# Side-chain swaps in a minibinder against a DUF1840 protein

The starting design was a helical minibinder of 86 residues, modelled against a DUF1840 domain-containing protein from Burkholderiales. All structures and binding outcomes described here came from computation, and none was measured.

Target sequence: MLYKFKSKATGDLIMLEPNGRRVLQLIGKSPDPTGIIQPAQMPAAIAALEAAVAQEEAEHKAAEQEAEAKGEKLPPKADTVSLRQRAVPFIDMLRRSEAAGHDVVWGV

Starting binder sequence: SRIVRIIDRYLPRYRALRRRLRRVEGRDEREARRLDRAIDELIKRMLIELQRAAREEGVHELRSLGAGISIEALMRKLEAWRRRNS

Predicted complex (target, then binder):
């Protein structure tokens, strides 16, 4: 399944299903085939995504510091897309849509 | 390369569907929605193949495409990559 998010404030944003489900779950939305995010909901959604990104980055930094202190090397995470990479385009869409007062919708 | 072959398989089909969609928008909305869904399915298949090929070949630039991108930015990125690697 492909998620396609639409807003009158932006161009369409597409995500493959695993990534779309993840960002929807982080903002407290059910990962249903259709849905809506209204401007009033966007500040909380942005904050949730930013908090999740900050947490993942903090966990990674802590793991690096622990490994460095032991003279060890972390396994590479080269095959996964970071949460920041997944979240930044969606946060941008939410910020622009909130500023313009337009819904974000998908599945329609 | 395998990535170039994937791009060459999918981009002409995408362009053909886009041309058909442009002809019916505003006139036949049922057909426009059908074509829009066909475009979405084509893009999904292309991204899955590209993501797999990029992982196997170690091409980090292309592995994040399914994470979130506009269709316009996707097409620009694929054309630029093909030009650099053809």
């Amino acid at each position: 399944m492909l998620y396609k998010f639409k807003s009158k404030a932006t161009g369409d944003l597409i995500m493959l299903e695993p990534n779309g489900r993840r960002v929807l779950q982080l903002i407290g939305k059910s990962p249903d085939p259709t849905g809506i995010i209204q401007p009033a909901q966007m500040p909380a959604a942005i904050a949730a995504l930013e908090a999740a990104v900050a947490q993942e980055e903090a966990e990674h930094k802590a793991a690096e510091q622990e490994a460095e202190a032991k003279g060890e090397k972390l396994p590479p995470k080269a095959d996964t897309v970071s949460l920041r990479q997944r979240a930044v385009p969606f946060i941008d869409m939410l910020r622009r849509s909130e500023a313009a007062g337009h819904d974000v919708v998908w599945g329609v | 390369s395998r990535i170039v072959r994937i791009i060459d398989r999918y981009l002409p089909r995408y362009r053909a569907l886009r041309r058909r969609l442009r002809r019916v928008e505003g006139r036949d909305e049922r057909e426009a929605r059908r074509l829009d869904r066909a475009i979405d399915e084509l893009i999904k298949r292309m991204l899955i193949e590209l993501q797999r090929a990029a992982r196997e070949e170690g091409v980090h630039e292309l592995r994040s495409l399914g994470a979130g991108i506009s269709i316009e930015a996707l097409m620009r990125k694929l054309e630029a990559w093909r030009r650099r690697n053809s």

The binder's second helix lay across the target's Met1, Leu2, Lys4 and Leu16, while its third helix reached Asn19, Asp79, Val81 and Arg86. Binder Gly66 and Ile69 formed backbone hydrogen bonds with target strand residues Leu16 and Ile14, and the fourth helix also met Ile14. Every swap below was made in the binder.

## The target's N-terminus and Arg86

The first variant, Asp36→Asn in the second helix, was predicted to be neutral. Aspartate had formed a salt bridge with target Lys4, whereas the uncharged amide only grazed it. That ion pair apparently contributed little.

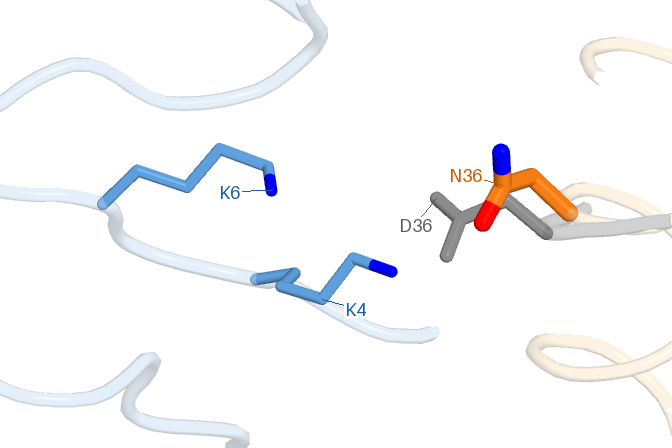
Asp36→Asn beside target Lys4 and Lys6, with the old side chain in gray, the new one in orange and target residues in blue. Here and below, any dashes link polar atoms that lie close in one sampled model; the description keeps to bonds found in a majority of the models.

Combining Lys44→Trp in the second helix with Ile69→Tyr in the loop before the fourth left predicted binding about the same. Tryptophan rested against target Met1 and Leu2, as lysine had. Tyrosine kept the backbone hydrogen bond to target Ile14 but lost isoleucine's packing there. Opposing effects of the two swaps could not be excluded.

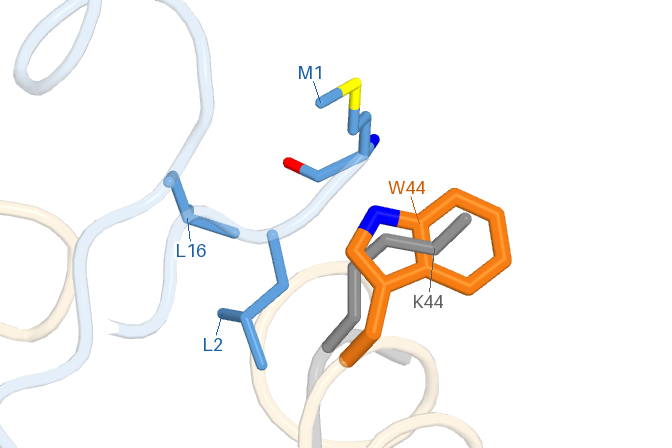
Lys44→Trp with target Met1, Leu2 and Leu16.

Ala67→Asp, in the third helix, gave neither a predicted gain nor a loss. Like alanine, aspartate lay against target Arg86, and no salt bridge appeared. A backbone hydrogen bond to target Asn19 moved from binder Gly66 to residue 67, so one bond simply replaced another.

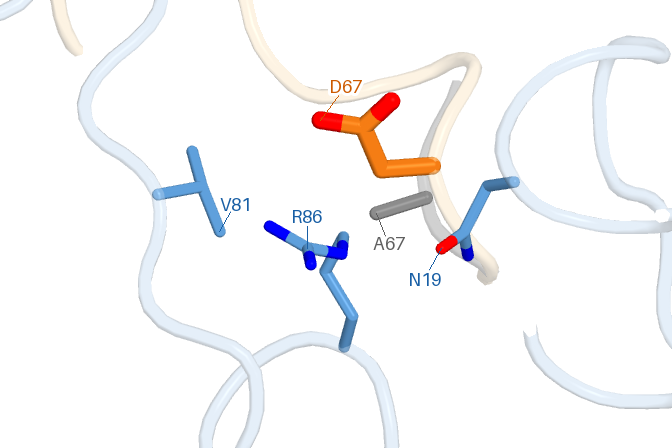
Ala67→Asp with target Asn19, Val81 and Arg86.

Predicted binding was also unaltered by Asp40→Asn in the second helix. Aspartate had nestled against target Leu2 and Lys4 and formed a salt bridge with the lysine. Asparagine offered only a hydrogen bond to Lys4, which seemed sufficient with binder Asp36 still nearby.

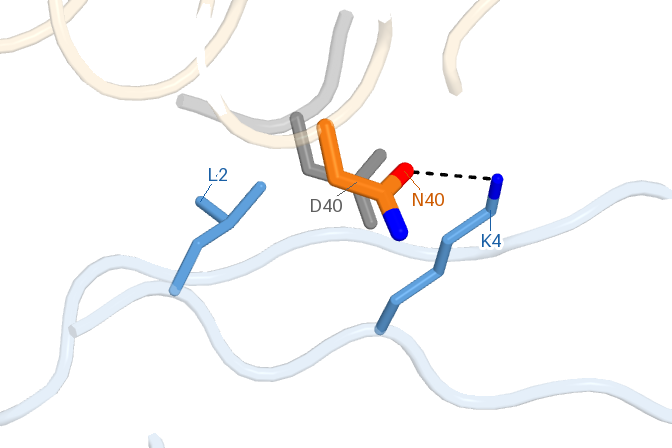
Asp40→Asn next to target Leu2 and Lys4.

## The strand face from Lys4 to Leu16

Leu47→Asn, in the second helix, was predicted to destabilize the complex severely. Leucine had sat against target Leu16, while the variant could not be placed on the target with confidence. A polar amide is costly to bury among hydrocarbon side chains, which was the likely cause.

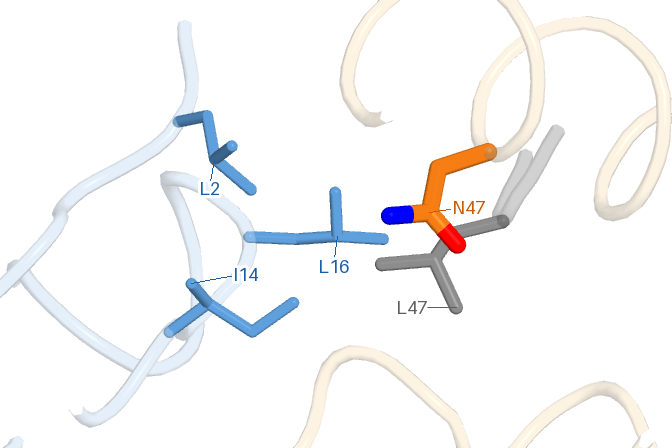
Leu47→Asn with target Leu2, Ile14 and Leu16.

Asp36→Glu made no appreciable difference to predicted binding. The longer acid formed its salt bridge with target Lys6 instead of Lys4. Together with the asparagine variant, this suggested a permissive position.

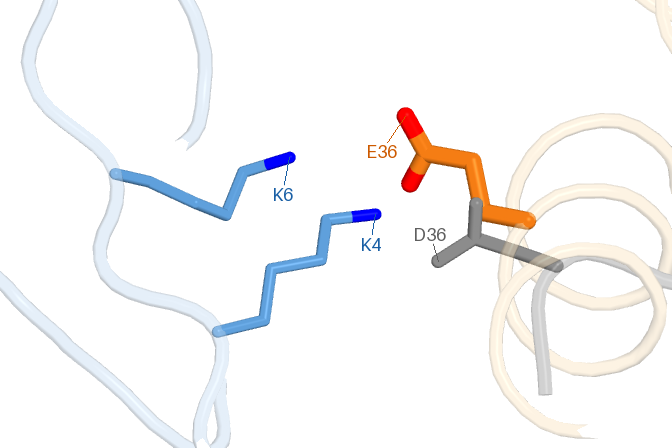
Asp36→Glu near target Lys4 and Lys6.

A large predicted loss followed Leu74→Lys in the fourth helix. Leucine had only brushed target Ile14, yet no reliable binding arrangement emerged with lysine. So faint a contact did not explain the result. The charge may have disturbed the binder's own core or been forced near the target's nonpolar surface.

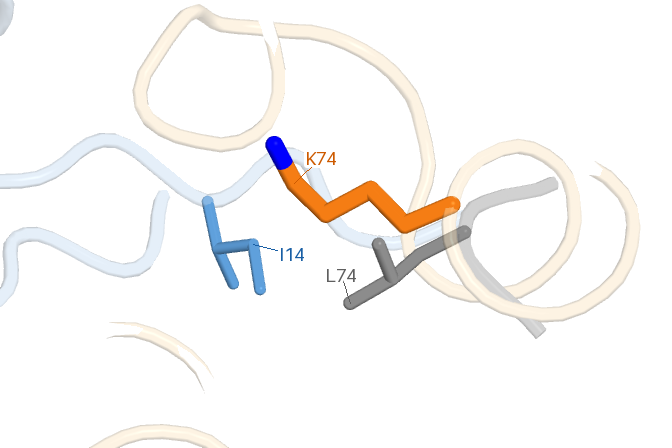
Leu74→Lys near target Ile14.

Ile71→Val, in the same helix, was predicted to be neutral. Both branched side chains lay against target Ile14, so the extra carbon of isoleucine appeared dispensable.

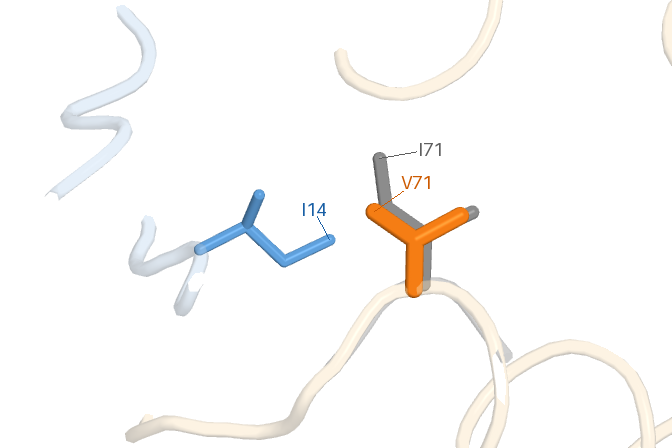
Ile71→Val against target Ile14.

## Met1, Leu16 and the loop around Val81

With Lys44→Glu, predicted binding was stronger. Glutamate kept lysine's packing against target Met1 and Leu2 and added hydrogen bonds to their backbone. A carboxylate can accept bonds from backbone NH groups, which neither lysine nor the tryptophan tried earlier can do with its side chain, and this probably explained the gain. The variant replaced the starting design as the best design so far, and Glu44 was carried forward.

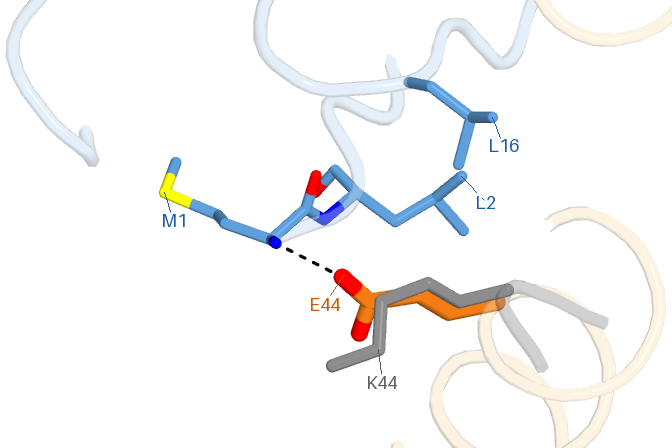
Lys44→Glu with target Met1, Leu2 and Leu16.

Ser64→Gly in the third helix had no clear predicted effect. Serine had rested on target Val81, and glycine scarcely reached it, suggesting that this small contact mattered little.

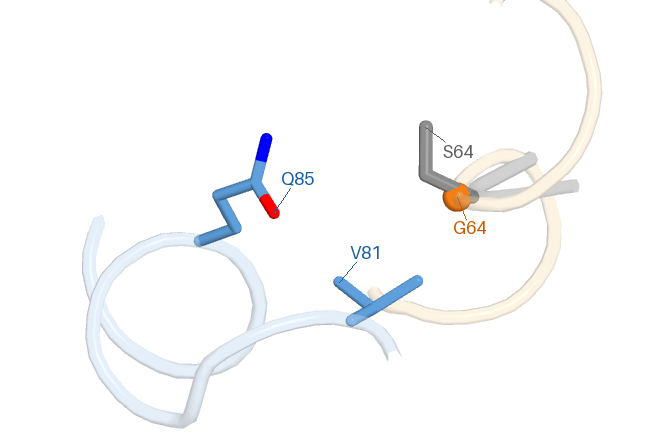
Ser64→Gly with target Val81 and Gln85.

Ile48→Phe, in the second helix, was predicted to be deleterious. Isoleucine had leaned on target Leu16, whereas phenylalanine made no consistent contact with the target. Both are hydrophobic, so the rigid ring probably had the wrong size or shape for the site.

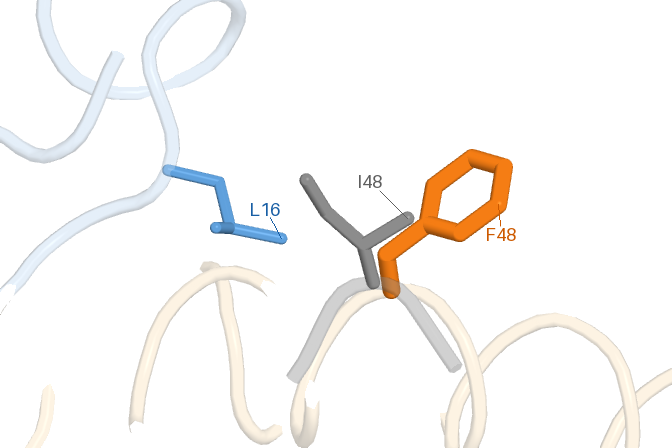
Ile48→Phe beside target Leu16.

His60→Ser in the third helix left the predicted stability of the complex where it was. Neither side chain engaged the target consistently, in keeping with that outcome.

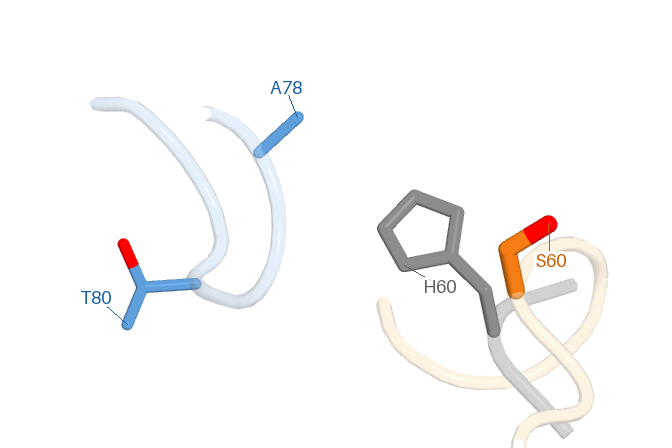
His60→Ser near target Ala78 and Thr80.

## The region around Leu13 and Ile14

Ser70→Phe, in the loop before the fourth helix, produced a large predicted gain. Serine had only skimmed target Asp12 and Leu13. Phenylalanine settled against target Gly11, Leu13, Pro89 and Met93, spanning the strand and a neighbouring helix. Elsewhere, binder Ile71 gained a backbone hydrogen bond with target Asp12, while binder Ile43 and Ala67 came against target Leu2 and Val81, respectively. The ring probably filled a vacant hydrophobic patch and seated the whole binder more closely. This variant, carrying Glu44 and Phe70, became the best design so far.

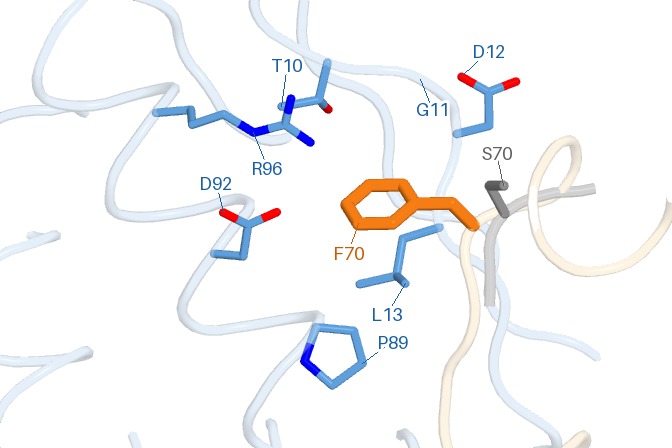
Ser70→Phe among target Thr10, Gly11, Asp12, Leu13, Pro89, Asp92 and Arg96.

Predicted binding was much weaker when Arg63→Asp in the third helix was paired with Phe70→Ser. By this stage arginine had only glancing contact with target Ala78, Asp79 and Val81, and aspartate instead hydrogen-bonded to target Thr80. Serine gave up the ring's contacts and again just skimmed Asp12 and Leu13. Binder residues 43, 48 and 67 also lost packing, although Glu44 gained a hydrogen bond to the backbone of target Leu2. Given the preceding variant, removing Phe70 could plausibly account for the loss, and the effect of Asp63 remained unresolved. Arg63 and Phe70 were retained.

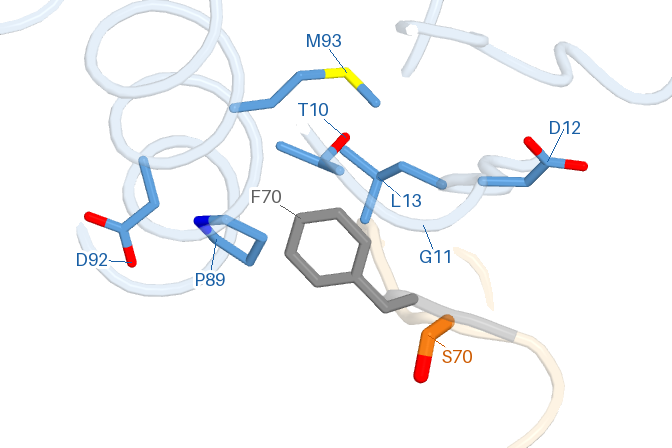
Phe70→Ser with target Thr10, Gly11, Asp12, Leu13, Pro89, Asp92 and Met93.

Ile43→Glu in the second helix, together with Glu72→Asn in the fourth, was predicted to be strongly deleterious. Ile43 had contacted target Leu2, while Glu72 had no persistent partner on the target. The variant's position on the target was too uncertain to assign new contacts. Putting a charge at a nonpolar contact was the likelier explanation, but the swaps were not tested separately.

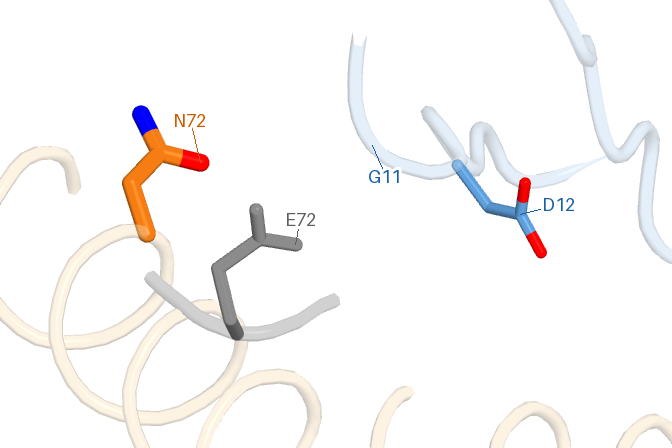
Glu72→Asn near target Gly11 and Asp12, with the variant superimposed on the earlier design's pose.

The pair Ile43→Phe and Ala67→Asp was predicted to stabilize the complex. Phenylalanine lay against target Ile14, whereas isoleucine had met Leu2, and binder Ile69 lost its own packing against Ile14. Aspartate gave up alanine's contact with target Val81, stayed against Arg86 and engaged Asn19, again taking over the backbone hydrogen bond from binder Gly66. Its earlier neutral result hinted that Phe43 supplied the gain, but that result came from a different background, so neither swap could be credited alone. Both were kept.

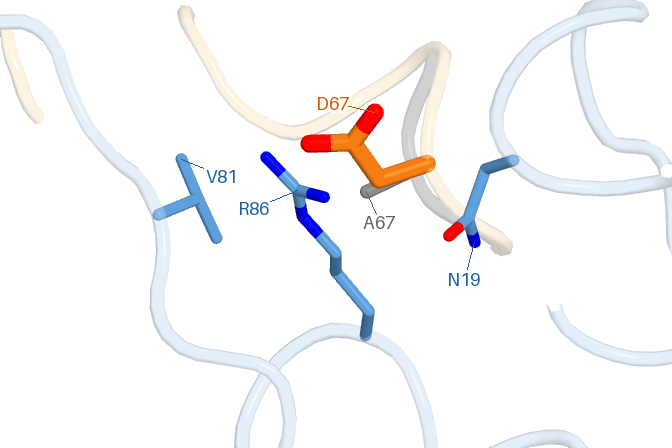
Ala67→Asp, from the variant that also carried Ile43→Phe, with target Asn19, Val81 and Arg86.

## The final complex

That last variant was the best overall, combining Ile43→Phe, Lys44→Glu, Ala67→Asp and Ser70→Phe. Its interface was modelled with confidence, and its predicted binding was much stronger than that of the starting design.

Final binder sequence: SRIVRIIDRYLPRYRALRRRLRRVEGRDEREARRLDRAIDELFERMLIELQRAAREEGVHELRSLGDGIFIEALMRKLEAWRRRNS

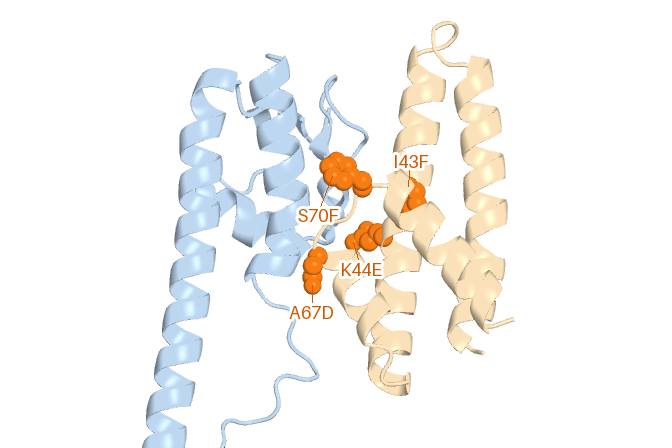
The final complex, with the target in pale blue, the binder in pale orange and side chains that differ from the start as orange spheres.

## What the target wants from a binder

The predictions favored hydrophobic cover for the target's strand face. Phenylalanine at binder position 70, reaching target Leu13, Pro89 and Met93, gave the largest predicted gain. Binder Leu47 and Ile48 covered target Leu16, while Phe43 and Ile71 flanked target Ile14, with valine tolerated at 71. Backbone hydrogen bonds from binder residues 66, 69 and 71 ran along the same strand.

At the rim, the predictions favored a hydrogen-bond acceptor such as glutamate at 44, facing the backbone at the target's N-terminus. Binder positions 36, 40, 60 and 64 tolerated the swaps tried, and 67 accepted alanine or aspartate. The changes to avoid were a polar residue at 47, lysine at 74, a bulky ring at 48, a return to serine at 70 and, less certainly, a charge at 43.